# Fitting a nanobody to a polyketide cyclase

A largely helical surface that mixes charged and nonpolar side chains poses a chemical problem: a binder must cover the greasy parts without stranding polar groups away from water. Here that surface belonged to a polyketide cyclase from Gammaproteobacteria. All structures and outcomes below were computed, and remain plausible but untested predictions.

Target: MWQANFQTTTDVPAENLYRAITDFNAWNKWDRGIEHTRLIGDAKAGGKFILKPKGGPAVKITIEKMWPYEVIDVAHLPLAKMRTVHKYVRVGDTTHIHMELQIWGLLGFLWRKIIGENQIKEAAEQTKAFVDYARVI

Starting nanobody: QVQLQESGGGLVQAGGSLRLSCAASGSIASALSMTWYRQAPGKQREWVATMINDGRTRYASSVEGRFTLSRDNAKNTVYLQMNSLKPEDTAVYYCNLFKGSRDYWGQGTQVTVSS

Numbering runs sequentially along each chain, without an antibody scheme. Mutations always refer to the binder, and each variant was built on the baseline, the best design so far. The starting nanobody had no reliably modelled position on the target.

## 1. p.Thr50Val/p.Ile52Tyr

This CDR2 pair came out behind in the prediction. It removed a hydroxyl at position 50 and added an aromatic ring at 52, but neither design docked convincingly, so contacts offered no explanation.

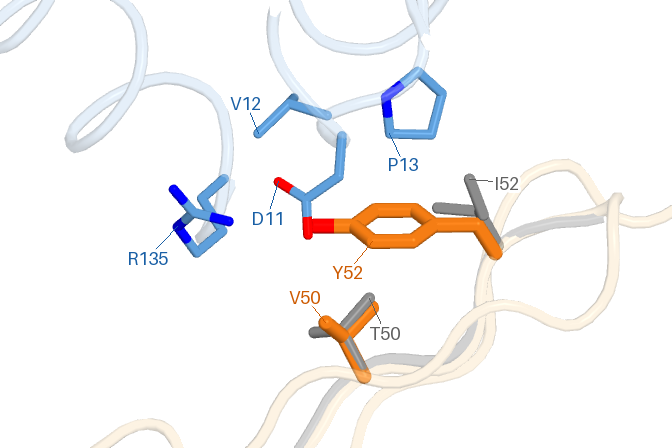
Close-up of p.Thr50Val/p.Ile52Tyr near target Asp11, Val12, Pro13 and Arg135, with the old binder laid onto the new pose, old side chains gray, new ones orange and target residues blue. In every panel, a dashed line is a polar contact in that particular model; the discussion ignores those that don't recur across predictions.

## 2. p.Ser30Ala/p.Arg56Thr

Predicted binding was reduced. CDR1 lost a hydroxyl and CDR2 a positive charge, and with the placement still uncertain, the cause was unclear. The starting sequence remained the baseline.

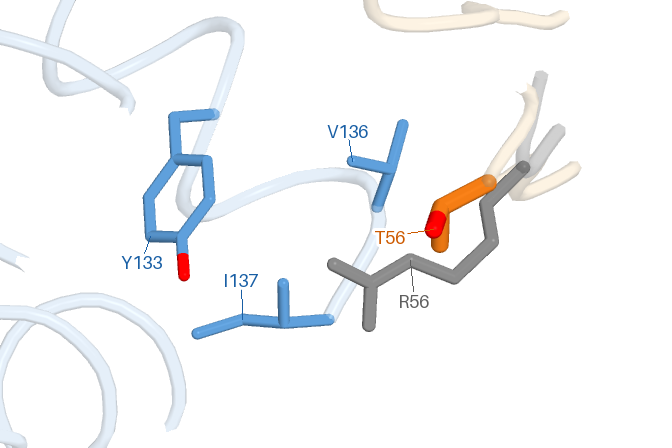
Position 56 in p.Arg56Thr, with target Tyr133, Val136 and Ile137.

## 3. p.Asn53Tyr/p.Gly100Asp

The variant outperformed the start in silico and became the baseline. A defined interface emerged: Tyr53 in CDR2 lay against target Lys29 and Tyr133, while Asp100 in CDR3 grazed target Arg32. A tyrosine ring suits both a lysine's hydrocarbon stem and another aromatic, and aspartate complements arginine's charge. Either mutation could have helped.

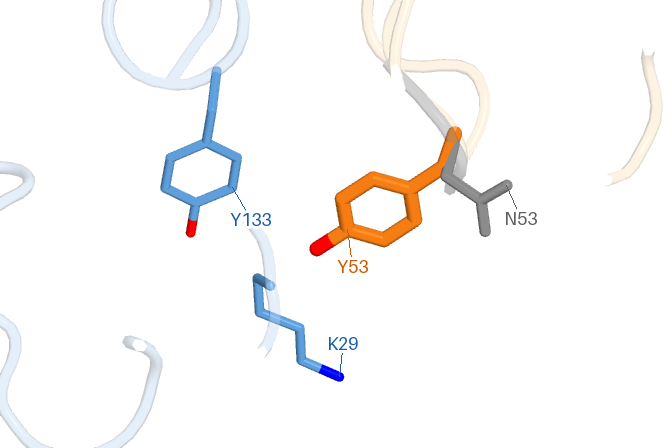
The p.Asn53Tyr site beside target Lys29 and Tyr133.

## 4. p.Tyr53Asn/p.Phe98Tyr

Predicted affinity was far lower, and the binding mode became uncertain. The reversion removed the ring that had met target Lys29 and Tyr133. The other mutation added a hydroxyl to CDR3's Phe98, which had rested on target Glu125, Lys128 and Ala129. Their effects could not be separated.

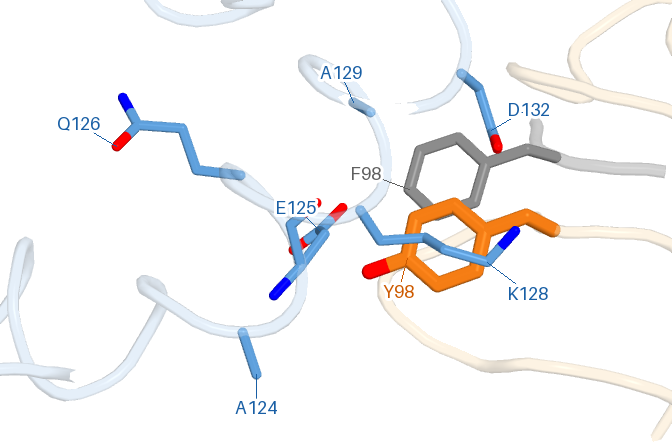
Close-up of p.Phe98Tyr with target Ala124, Glu125, Gln126, Lys128, Ala129 and Asp132.

## 5. p.Ala31Gln/p.Thr57Val

Together these were predicted to be strongly deleterious, leaving no dependable docking. Ala31 in CDR1 had made no consistent target contact, and Thr57 in CDR2 had only brushed target Val136. Such sparse contacts did not explain the loss; altered loop shape was one possibility.

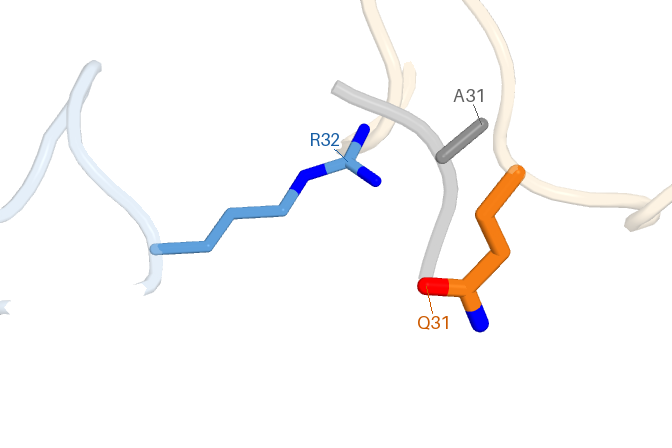
The p.Ala31Gln site and target Arg32.

## 6. p.Thr50Gly

This single mutation fell far behind in the prediction. Thr50 had sat against target Val136, and without its side chain the model could not settle on a complex. Glycine probably removed useful nonpolar contact and may also have loosened the base of CDR2.

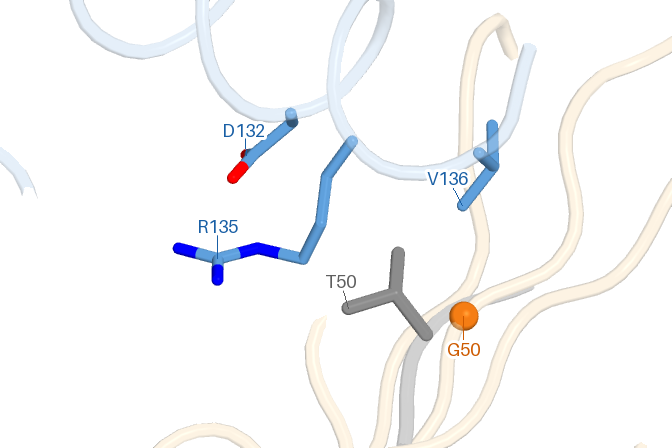
Close-up of p.Thr50Gly with target Asp132, Arg135 and Val136.

## 7. p.Phe98Leu

Predicted binding improved greatly, making this the new baseline. Leucine kept phenylalanine's contacts with target Lys128 and Ala129 but no longer leaned on Glu125. A smaller, nonaromatic side chain apparently fitted this stretch of helix more comfortably.

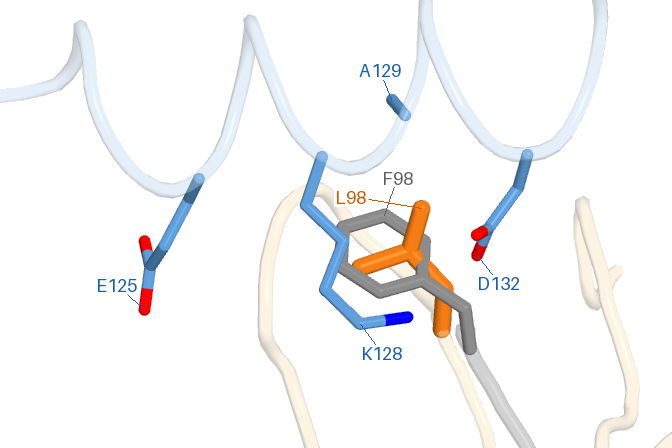
The p.Phe98Leu site against target Glu125, Lys128, Ala129 and Asp132.

## 8. p.Thr57Ile/p.Leu98Tyr

The pair underperformed badly in silico and lost its defined placement. Thr57, at the edge of target Val136, became larger and nonpolar, while a ring replaced the leucine on target Lys128 and Ala129. Crowding at 98 would agree with the previous result, although Ile57 may have contributed.

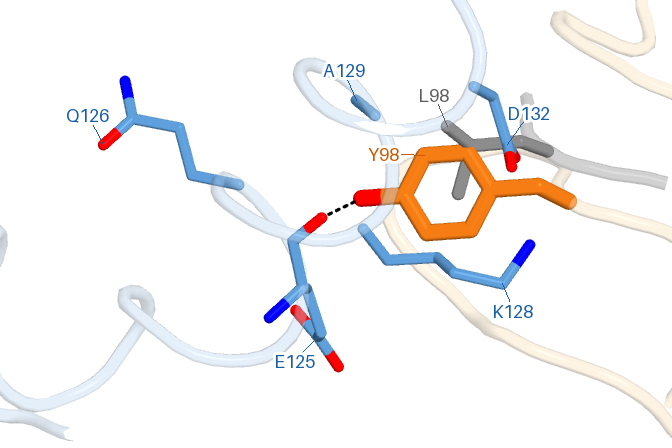
Close-up of p.Leu98Tyr with target Glu125, Gln126, Lys128, Ala129 and Asp132.

## 9. p.Ser101Ile

Predicted affinity was much lower, with no trustworthy docking. Ser101 in CDR3 had lightly touched target Arg32 and Glu125. A branched hydrocarbon was probably too bulky or too nonpolar for those charged neighbors.

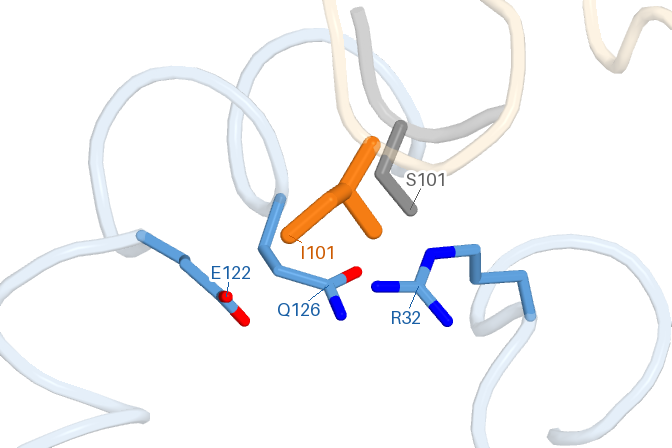
The p.Ser101Ile site with target Arg32, Glu122 and Gln126.

## 10. p.Leu98Tyr/p.Ser101Gly

This variant came out well behind in the prediction, though it remained docked. Tyr98 kept the contacts with target Lys128 and Ala129, reached Glu125 and hydrogen-bonded to that residue's backbone. Gly101 skimmed target Arg32 and Glu125 as serine had. The contacts therefore did not explain the decline, and an added hydrogen bond was no guarantee of a gain.

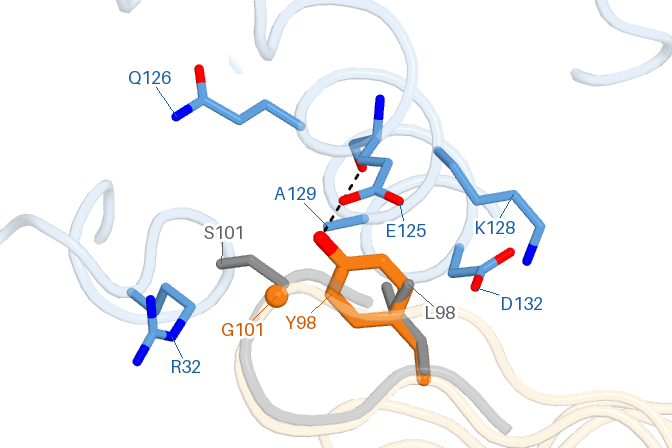
Close-up of p.Leu98Tyr/p.Ser101Gly with target Arg32, Glu125, Gln126, Lys128, Ala129 and Asp132.

## 11. p.Ser101Gly/p.Asp103Glu

These CDR3 mutations were predicted to be deleterious. Ser101's light contacts disappeared, as did Asp103's packing and salt bridge with target Lys128; neither replacement touched the target consistently. Glutamate preserved the charge, so its extra length or the flexibility of Gly101 may have disturbed the fit.

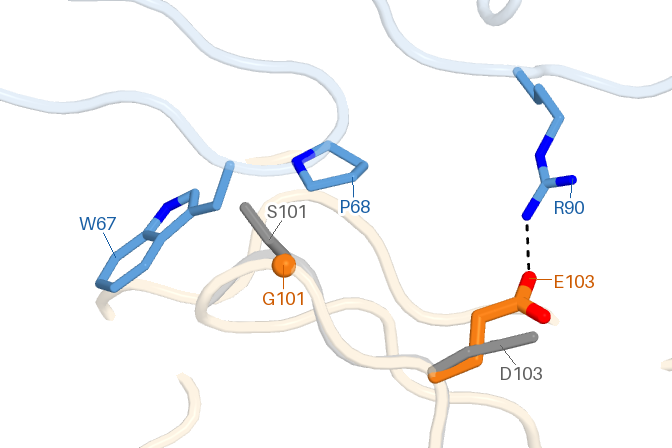
Close-up of p.Ser101Gly/p.Asp103Glu near target Trp67, Pro68 and Arg90, with the old binder laid onto the new pose.

## 12. p.Ile52Val

Predicted binding was sharply reduced. Ile52 had nestled against target Tyr133 and Val136, and removing just one carbon left the complex poorly defined. This hydrophobic patch seemed to need isoleucine's full reach.

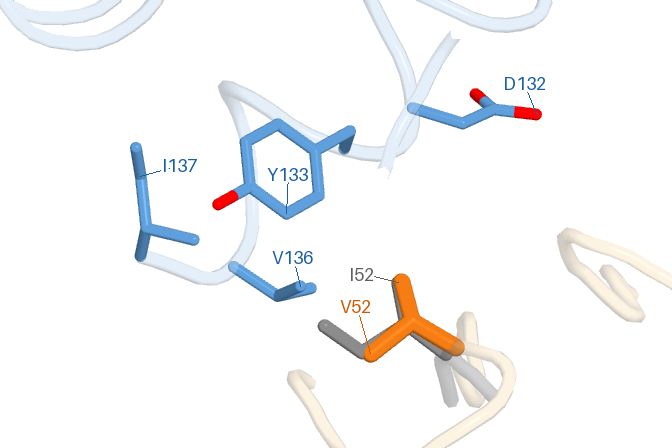
The p.Ile52Val site with target Asp132, Tyr133, Val136 and Ile137.

## 13. p.Ile52Leu/p.Arg58Phe

In silico, this pair underperformed by a wide margin and had no settled orientation. Leucine changed the branching against target Tyr133 and Val136. Arg58 in CDR2 had both lain against target Val136 and hydrogen-bonded to its backbone, a bond that a phenylalanine side chain cannot make. Either change could have been responsible.

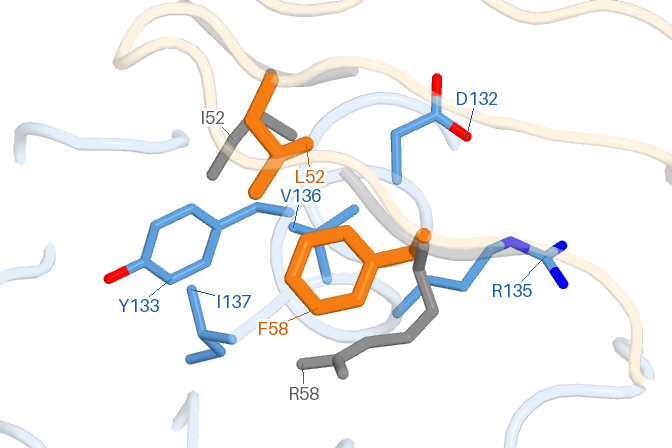
Close-up of p.Ile52Leu/p.Arg58Phe laid onto the earlier design's pose, with target Asp132, Tyr133, Arg135, Val136 and Ile137.

## 14. p.Arg58Ile/p.Asp103Trp

Predicted affinity dropped steeply, and the placement was again unreliable. Hydrophobic side chains replaced both Arg58, hydrogen-bonded to target Val136, and Asp103, paired with target Lys128. Lost polar interactions or tryptophan's bulk might have accounted for this.

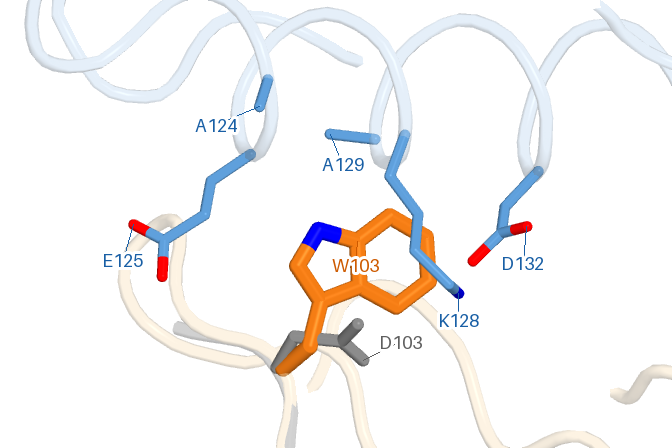
Close-up of p.Asp103Trp laid onto the earlier design's pose, with target Ala124, Glu125, Lys128, Ala129 and Asp132.

## 15. p.Leu98Thr/p.Asp103Gly

The variant came out ahead in the prediction and was kept. Thr98 gave up leucine's contact with target Lys128, stayed against Ala129 and hydrogen-bonded to Asp132. Gly103 only brushed target Glu125, so the salt bridge to Lys128 proved dispensable in this combination. Elsewhere, binder Leu32 gained contact with target Tyr133. Smaller side chains may have let the nanobody settle differently, though neither mutation was tested alone.

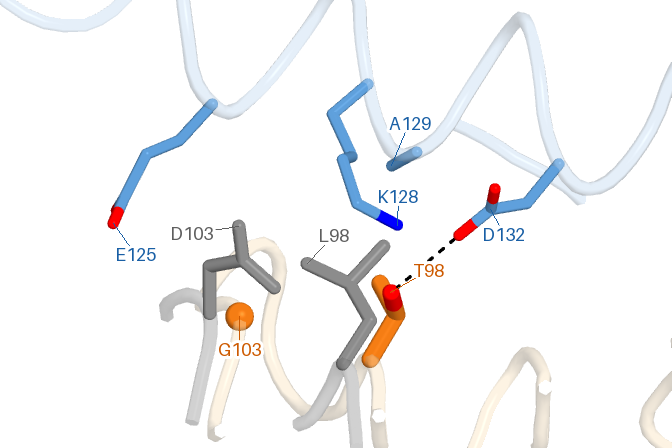
The p.Leu98Thr/p.Asp103Gly sites with target Glu125, Lys128, Ala129 and Asp132.

## What the target asked of a binder

The best design carried p.Asn53Tyr/p.Phe98Thr/p.Gly100Asp/p.Asp103Gly. It far outperformed the start in silico, with a confidently modelled interface.

Final nanobody: QVQLQESGGGLVQAGGSLRLSCAASGSIASALSMTWYRQAPGKQREWVATMIYDGRTRYASSVEGRFTLSRDNAKNTVYLQMNSLKPEDTAVYYCNLTKDSRGYWGQGTQVTVSS

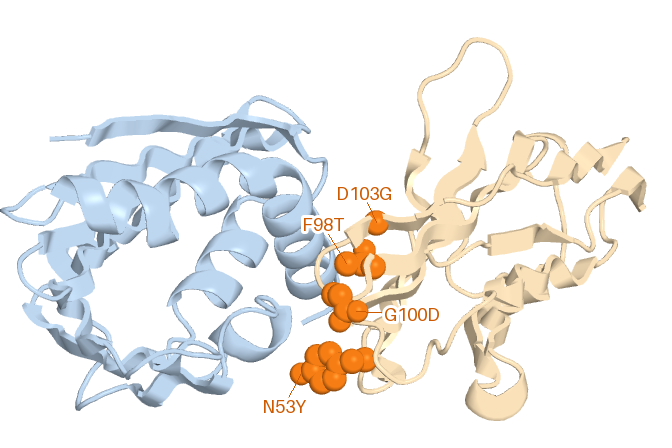
The final complex, with the target pale blue, the binder pale orange and side chains differing from the start as orange spheres.

The predictions favored close nonpolar coverage of the target's C-terminal helix. Binder Thr50, Ile52 and Arg58 gathered around target Val136, while Leu32, Ile52 and Tyr53 met target Tyr133. Tyr53 also covered target Lys29, and framework Trp47 lay against target Arg135. Single mutations gave the clearest support for keeping a side chain at 50 and isoleucine at 52.

Nearby, the predictions favored compact polar residues. Binder Ser33 and Thr98 hydrogen-bonded to target Asp132, Asn96 to target Lys128, Ser101 to target Gln126, and the backbone of Asp100 to target Arg32. Glycine was acceptable at 103 alongside Thr98.

The predictions argued against shortening 50 or 52, an aromatic ring at 98, and hydrophobic bulk at 101. Hydrophobic replacements at 57 and 58 also fared poorly, though only in pairs. Overall, the modelled site preferred well-fitted hydrophobic contact around target Tyr133 and Val136, with small hydrogen-bonding side chains along the charged surface beside them.